The hard part of this site is a tryptophan. The target is an HTH marR-type domain-containing protein from Novosphingobium, and the patch in question is mostly helical. W62 sits in the middle of it, with greasy or small neighbours (L17, L21, A65, A66, V69) on one side and a more polar stretch (Q54, T58, E13, R9) on the other. A binder has to cover a big flat aromatic without crowding it, and still satisfy the acid at E13 and the polar groups around T20 and L21. Proteins of the MarR family are typically DNA-binding transcription regulators.

Target sequence: MPRDDLTFRRRSEISDLAFTLLGGRVAARDFLLGPVPDHACTVLEIATGSSIGQAQITSMLWKIAARRVRRYQ

The binder is a nanobody, numbered sequentially along the chain shown, so don't expect the usual antibody numbering schemes to match.

Starting binder: QVQLQESGGGLVQAGGSLRLSCAGSGRSISNMSVAWFRQAPGKEREFVSSINPNGSSKVYRDSVKGRFTIARDNAANAVYLQMNSLKPEDTAVYYCAARDKYTGEFYWGQGTQVTVSS

Backbone model:
């Protein structure tokens, strides 16, 4: 698969997930366009640049959503 | 309300296979994104894999890619995690979580123990 097609596919996947897990378009955009600590790139650029980056940002989104709905121990 | 119940865990030798199920009850989970997490004793719960509602997007943590496969069967109201080539470091309680795309509701299952012996 050409690199541009993978980047486009990952963009669609992570954008849809961010919308789902953060509860709307504005929250998703603000997250995806935000900075990554120690990097000169956005969250979206990390998520779309590699499968490892996609997994890292996906994990982060799920953890954020889970923390908003805390489970009592 | 949705209730999630994991099953399929157990004791298996290294190199073996298990298939975990996350069954929804109460209502359909077909419009929900579903993820598997796992937690080993003394460690934080970590992401394993996720699948979107129609199954077109599947994501795996790097350490399980190529060994684990996530799938869903919306007619059965369930999500599965096929775990092959199991290693002792895969030992953990496995949990499923679901997020409703439209309402924002979030659910956890109670977990199923997977133990991989060498």
């Amino acid at each position: 698969m050409p690199r541009d097609d993978l980047t486009f596919r990952r963009r669609s996947e992570i954008s849809d997930l961010a919308f789902t897990l953060l509860g709307g378009r504005v929250a998703a955009r603000d997250f995806l366009l935000g900075p990554v600590p120690d990097h000169a790139c956005t969250v979206l650029e990390i998520a779309t640049g590699s499968s490892i980056g996609q997994a890292q940002i996906t994990s982060m989104l799920w953890k954020i959503a889970a923390r908003r709905v805390r489970r009592y121990q | 309300q949705v209730q999630l119940q994991e099953s399929g865990g157990g004791l298996v030798q290294a190199g073996g296979s298990l298939r975990l199920s996350c069954a929804g009850s109460g209502r359909s989970i077909s419009n929900m994104s579903v993820a598997w997490f796992r937690q080993a004793p003394g460690k934080e719960r970590e992401f394993v894999s996720s699948i979107n509602p129609n199954g077109s997007s599947k994501v795996y943590r790097d350490s399980v890619k190529g060994r684990f496969t996530i799938a869903r069967d919306n007619a059965a109201n369930a999500v599965y995690l096929q775990m092959n080539s199991l290693k002792p470091e895969d030992t953990a309680v496995y949990y499923c979580a679901a997020r409703d795309k439209y309402t924002g509701e979030f659910y956890w299952g109670q977990g199923t123990q997977v133990t991989v012996s060498s």

Everything below, structures and outcomes alike, was computed; nothing was measured.

In the starting model, the binder's S33, A35, F37, F47, S50, R99 and F106 all touched the target's W62. S57 in CDR2 hydrogen-bonded to E13, V59 sat against Q54, A55 and T58, and the R99 side chain in CDR3 hydrogen-bonded to the backbone of T20 and L21.

The first step paired S33->R in CDR1 with S57->W in CDR2. S33 had been resting on W62, and S57 had been hydrogen-bonded to E13. Binder against the target, the prediction was a large regression from the best design so far, which therefore stayed the starting design. The modelled complex was too uncertain to give new contacts. A likely reason is bulk: both serines are small, both replacements are large, and tryptophan can't replace serine's hydroxyl group beside an acid.

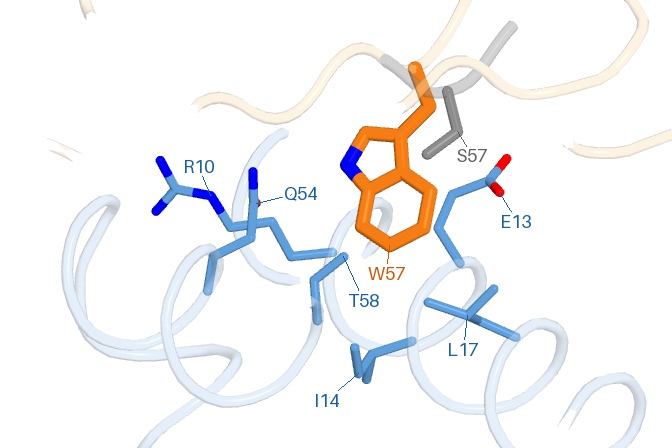
S57->W near target residues R10, E13, I14, L17, Q54 and T58, with the old side chain in gray, the new one in orange and the target in blue. In every panel, a dashed line is a polar contact in that particular model; some don't hold up in repeat predictions, and the text doesn't count them.

The second step made three changes: V34->Y and A35->Y in CDR1, and V59->W in CDR2. V34 only grazed W62, A35 lay directly against it, and V59 filled in against Q54, A55 and T58. The triple variant was predicted to bind the target far worse, so none of it was kept. No reliable placement came out, so there were no new contacts to compare. Three aromatic rings in place of three small side chains probably asked for more room than the interface had, though the step can't say which one mattered most.

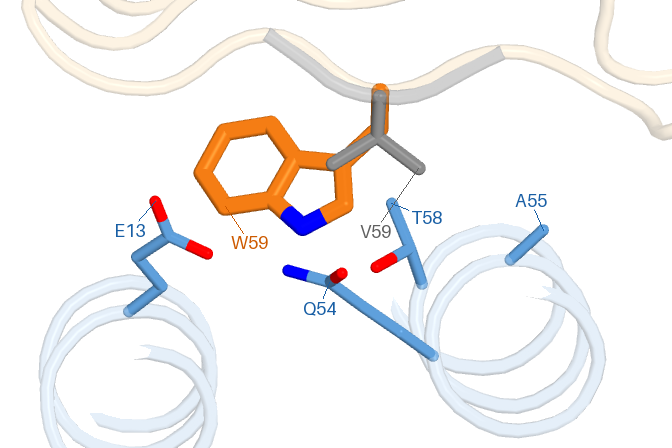
V59->W laid onto the earlier design's pose, near target residues E13, Q54, A55 and T58.

Next came V34->L with A35->T, two neighbours in CDR1. As before, V34 had slight contact with W62 and A35 had firm contact. The binding call was heavily weakened relative to the best design so far, and both changes were dropped. Again the model gave no dependable interface. Threonine is larger and more polar than alanine, which may not suit a spot pressed against tryptophan, but the leucine came along too, so the blame is shared.

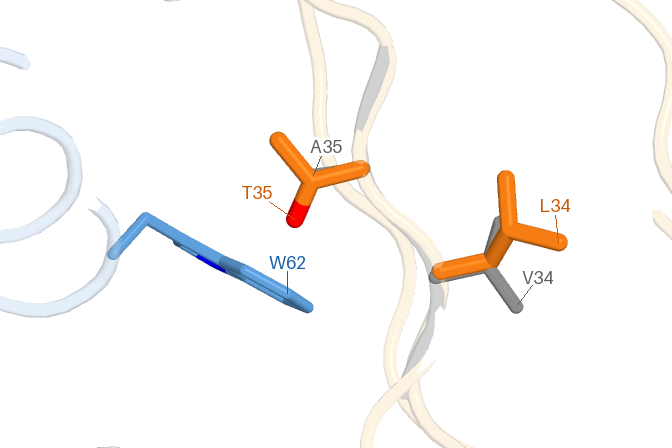
V34->L and A35->T laid onto the earlier design's pose, near target residue W62.

Then A35->E was combined with S57->I. The alanine touched W62, and the serine held its hydrogen bond to E13. Together they were expected to weaken binding by a large margin, and the best design so far was still the starting one. No contacts could be read with confidence. The chemistry looks poor at both ends: glutamate puts a charge against an aromatic, and isoleucine can't hydrogen-bond to E13 through its side chain.

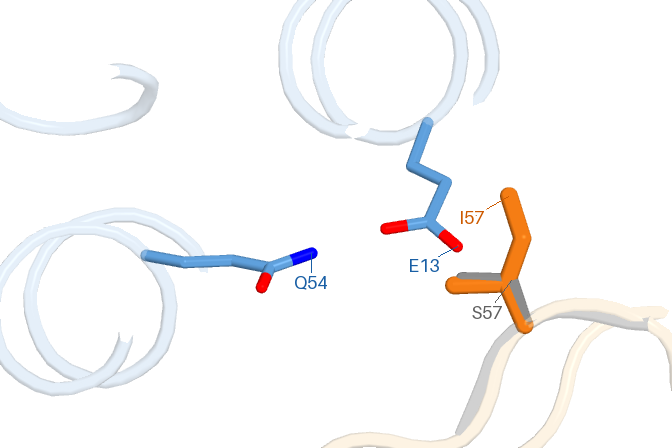
S57->I laid onto the earlier design's pose, near target residues E13 and Q54.

The following step took V59->Y in CDR2 and F106->L in CDR3. V59 covered Q54, A55 and T58, while F106 lay across W62, A65, A66 and V69. So here's the deal with this pair: it was predicted to bind the target much worse, and it was not carried forward. The complex couldn't be placed reliably. One reading is that tyrosine was too big for the valine site while leucine gave up the aromatic ring facing W62, but the two effects weren't separated.

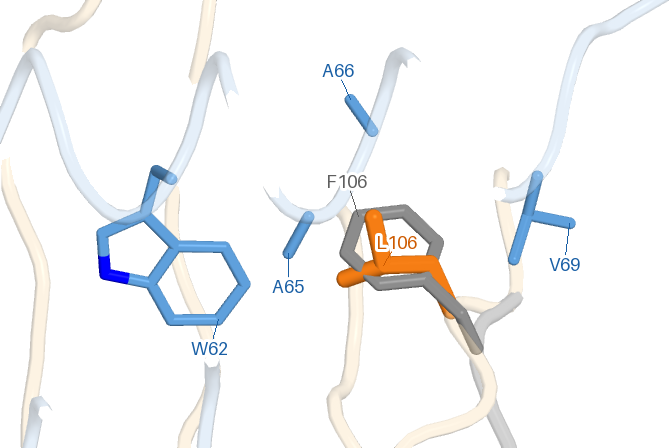
F106->L laid onto the earlier design's pose, near target residues W62, A65, A66 and V69.

Next up were S33->G in CDR1 and A97->P at the start of CDR3. S33 touched W62, and A97 just brushed it. Binder against the target, this was a predicted regression from the best design so far, which didn't change. The whole pose shifted: neither new residue kept a stable contact, and F47, S50 and R99 all came away from W62. Glycine has no side chain to offer W62 and proline stiffens a backbone, so either could have contributed.

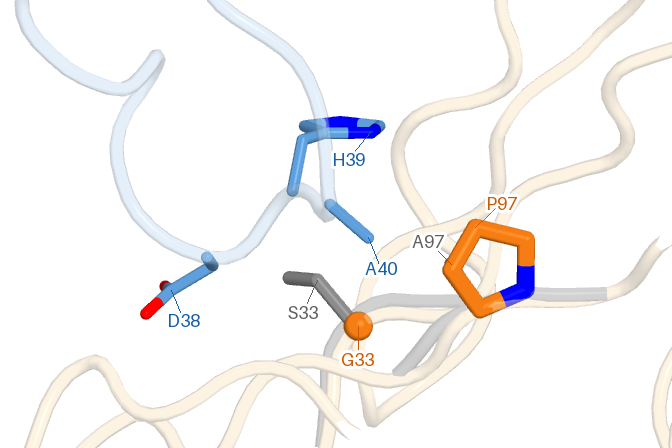
S33->G and A97->P, with the old binder laid onto the new pose, near target residues D38, H39 and A40.

The next step put S56->G in CDR2 together with K101->R in CDR3. S56 made marginal contact with R9 and E13, and K101 sat on T20. This variant was predicted to bind the target worse, so the starting design still led. R101 actually touched F19 as well as T20, but G56 had no lasting contact, S57 lost its hydrogen bond to E13, and R99 lost W62. Since lysine to arginine keeps the positive charge, the flexible glycine beside S57 is the likelier suspect, though that's only an inference.

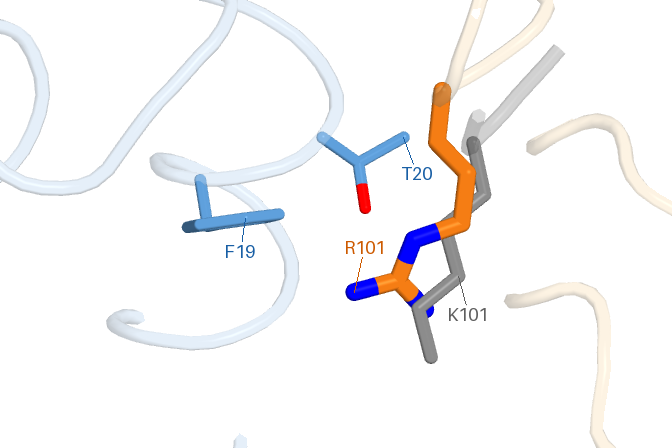
K101->R near target residues F19 and T20.

Both CDR2 serines changed next: S56->L and S57->R. S56 was at the edge of R9 and E13, and S57 was hydrogen-bonded to E13. The call on binding was strongly weakened relative to the best design so far, and neither change was kept. There was no trustworthy interface to inspect. Arginine's charge should in principle suit E13, so charge alone doesn't explain this; the size of both new side chains is a plausible problem.

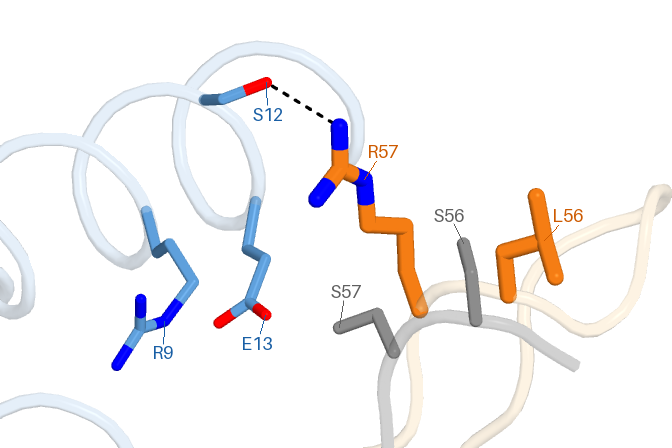
S56->L and S57->R near target residues R9, S12 and E13.

A triple followed: S33->T in CDR1, with R99->I and F106->P in CDR3. S33 touched W62, R99 hydrogen-bonded to the backbone of T20 and L21 while resting on L21 and W62, and F106 covered W62, A65, A66 and V69. The combination was expected to weaken binding badly, leaving the starting design in front. The modelling settled on no clear arrangement. Isoleucine has no side-chain hydrogen bond to give, and proline has no aromatic ring, so CDR3 likely lost much of its grip, with threonine's share unknown.

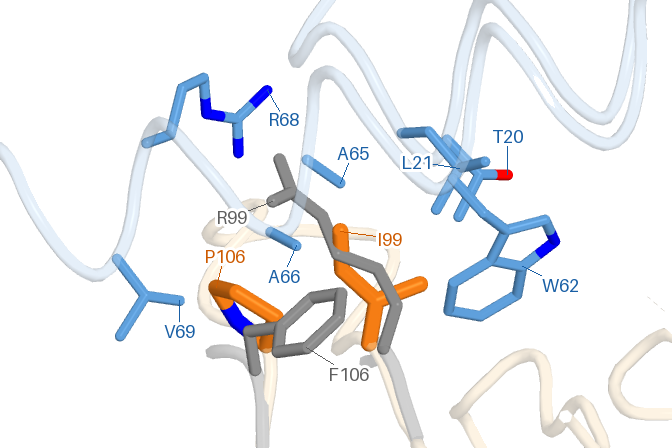
R99->I and F106->P near target residues T20, L21, W62, A65, A66, R68 and V69.

The next step revisited two of those positions with S33->V and R99->Q. The old contacts were the same: S33 on W62, and R99 on L21 and W62 with its hydrogen bond to the T20 and L21 backbone. So here's the deal with this one: it was predicted to bind the target better, and both changes were carried forward. V33 reached L17 and T20 as well as W62, while Q99 kept only L21 and lost the hydrogen bond. The gain plausibly came from the nonpolar valine in a mostly greasy spot, but the changes weren't tested apart.

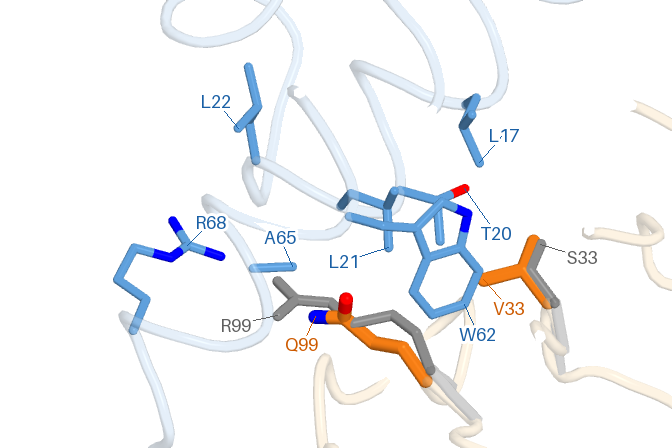
S33->V and R99->Q near target residues L17, T20, L21, L22, W62, A65 and R68.

On that new background came Q99->K and T103->S, both in CDR3. Q99 was resting on L21, and T103 had no steady contact with the target. Binder against the target, the prediction was an improvement on the best design so far, so V33, K99 and S103 all went into the new one. K99 hydrogen-bonded through its side chain to the backbone of T20 and L21 and lay against both residues; S103 still touched nothing. The recovered hydrogen bond is the obvious candidate for the gain, though T103->S can't be ruled out.

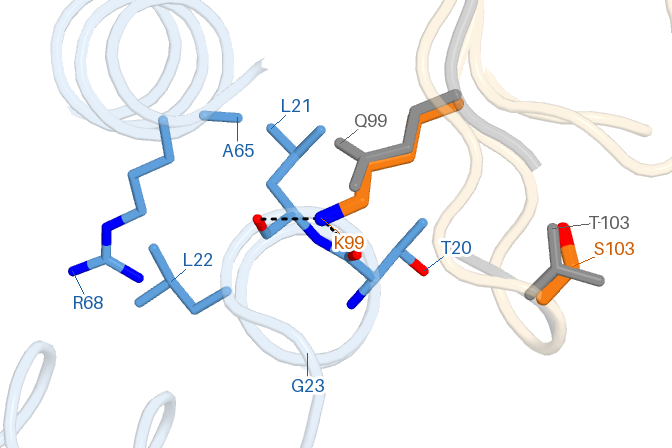
Q99->K and T103->S near target residues T20, L21, L22, G23, A65 and R68.

K101->R came back, this time with E105->D, again in CDR3. K101 was touching F19 and T20, and E105 had no steady contact. This variant was predicted to bind the target about as well, so the best design so far stayed put. R101 touched the same two residues and D105 touched none. Both swaps preserve charge, which fits the flat result.

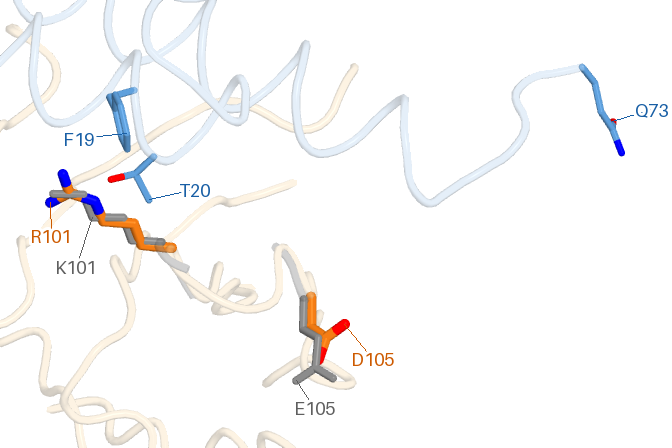
K101->R and E105->D near target residues F19, T20 and Q73.

Then three CDR2 positions moved at once: S56->N, S57->V and V59->L. S56 barely reached E13, S57 hydrogen-bonded to it, and V59 covered Q54, A55 and T58. The binding call was sharply weakened relative to the best design so far, and all three were discarded. The model offered no contacts worth trusting. Valine can't make serine's side-chain hydrogen bond to E13, and that loss may have hurt, but three changes in one loop can't be untangled.

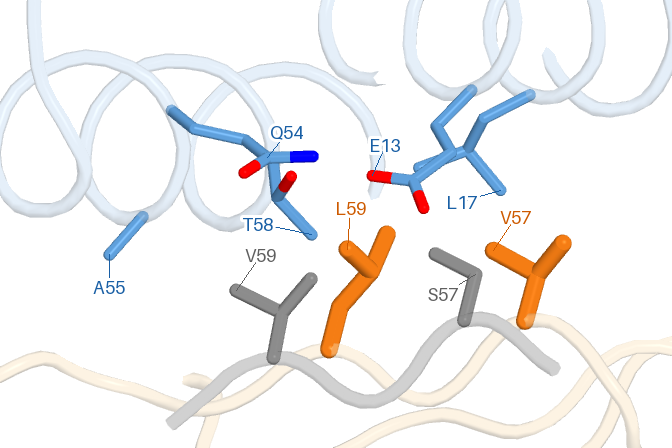
S57->V and V59->L near target residues E13, L17, Q54, A55 and T58.

CDR1 was next, with V33->H and A35->W. V33 touched L17, T20 and W62, and A35 touched W62. The pair was expected to weaken binding severely, so V33 and A35 stayed. No confident arrangement emerged. Both new side chains are ring-bearing and much larger, so crowding near W62 is the simplest guess.

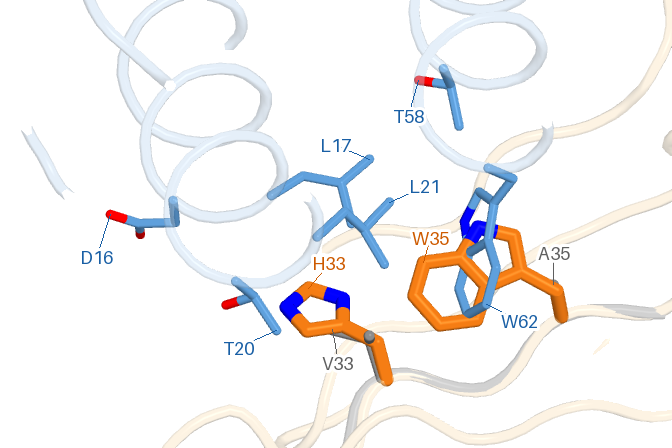
V33->H and A35->W laid onto the earlier design's pose, near target residues D16, L17, T20, L21, T58 and W62.

A35->L followed, together with Y107->N in CDR3. A35 was against W62, while Y107 had no steady contact with the target. So here's the deal: this pair was predicted to bind the target far worse, and the best design so far didn't move. The interface couldn't be resolved with confidence. Leucine is nonpolar like alanine, which points toward size rather than polarity at position 35, unless losing Y107 did harm inside the binder.

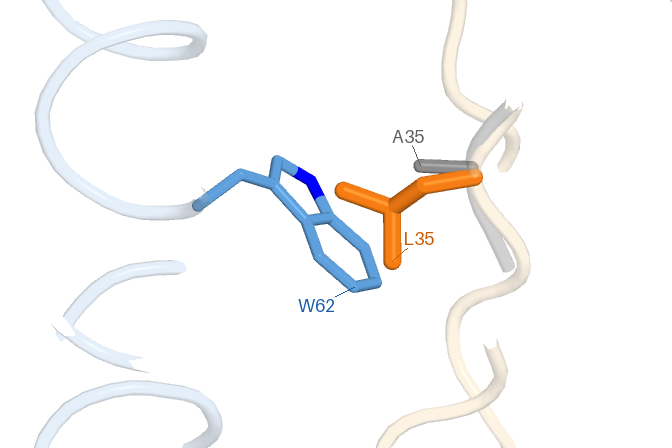
A35->L laid onto the earlier design's pose, near target residue W62.

Another triple spanned all three loops: V34->F in CDR1, P53->L in CDR2, and S103->T in CDR3, which restored the original threonine. V34 grazed W62; the other two had no steady contact. Binder against the target, this was a predicted improvement on the best design so far, and all three were carried forward. Yet F34 still only grazed W62, L53 and T103 touched nothing lasting, and V33 even lost L17. The contacts simply don't explain the gain.

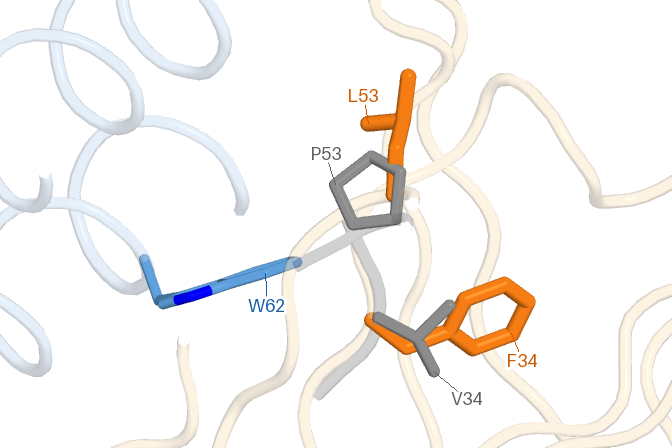
V34->F and P53->L near target residue W62.

The last step was A35->Q in CDR1 with K99->L in CDR3. A35 lay on W62, and K99 rested on L21 with its side chain hydrogen-bonded to the T20 and L21 backbone. The variant was predicted to bind the target far worse, and both changes were rejected. No dependable contacts were available. Leucine can't make lysine's hydrogen bond, and glutamine is bulkier than alanine, so both are reasonable suspects.

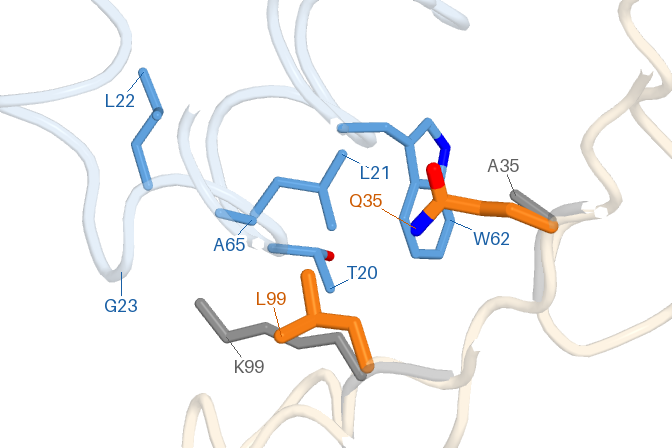
A35->Q and K99->L laid onto the earlier design's pose, near target residues T20, L21, L22, G23, W62 and A65.

That left the design from the V34->F, P53->L, S103->T step as the overall best, predicted to bind far better than the start. It differs from the starting binder by S33->V, V34->F, P53->L and R99->K.

Final binder: QVQLQESGGGLVQAGGSLRLSCAGSGRSISNMVFAWFRQAPGKEREFVSSINLNGSSKVYRDSVKGRFTIARDNAANAVYLQMNSLKPEDTAVYYCAAKDKYTGEFYWGQGTQVTVSS

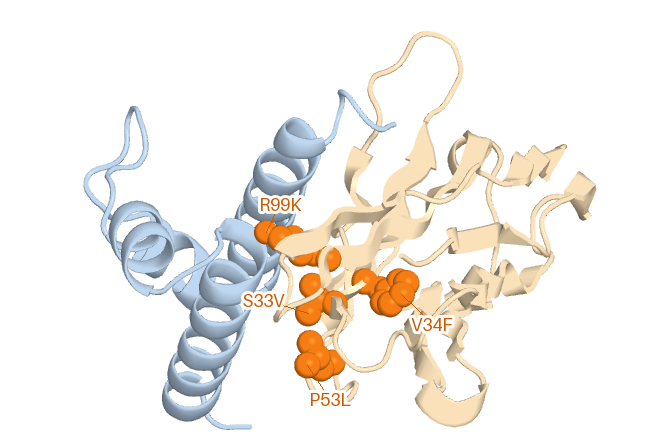
The whole final complex, with the target in pale blue, the binder in pale orange and the side chains that differ from the start as orange spheres.

So what does this target want from a binder, going by the predictions? Mostly a close, uncrowded fit around W62. At position 35 they favor keeping alanine: tyrosine, threonine, glutamate, tryptophan, leucine and glutamine all came out far worse. Each had a partner change, so no single case is proof, but every replacement was larger than alanine. At position 33, valine appeared in a better design, while arginine, glycine, threonine and histidine appeared in worse ones, so a compact nonpolar side chain looks like the best bet.

In CDR2, the predictions favor S57 for its hydrogen bond to E13. Tryptophan, isoleucine, arginine and valine all came with large losses, again never alone. Keep V59 against Q54, A55 and T58, since tryptophan, tyrosine and leucine fared badly in combination. S56 is best left alone too: the final model has its backbone hydrogen-bonded to R9, and glycine, leucine and asparagine all turned up in weaker variants.

In CDR3, position 99 seems to want a long polar side chain, with lysine favored because it can hydrogen-bond to the T20 and L21 backbone; isoleucine and leucine sat in variants that fell far behind. F106 should stay aromatic over W62, A65, A66 and V69, as leucine and proline were both in poor company. Position 101 looks tolerant of either lysine or arginine. V34->F and P53->L are worth keeping as part of the winning set, but without a contact-based reason, I wouldn't turn them into a rule.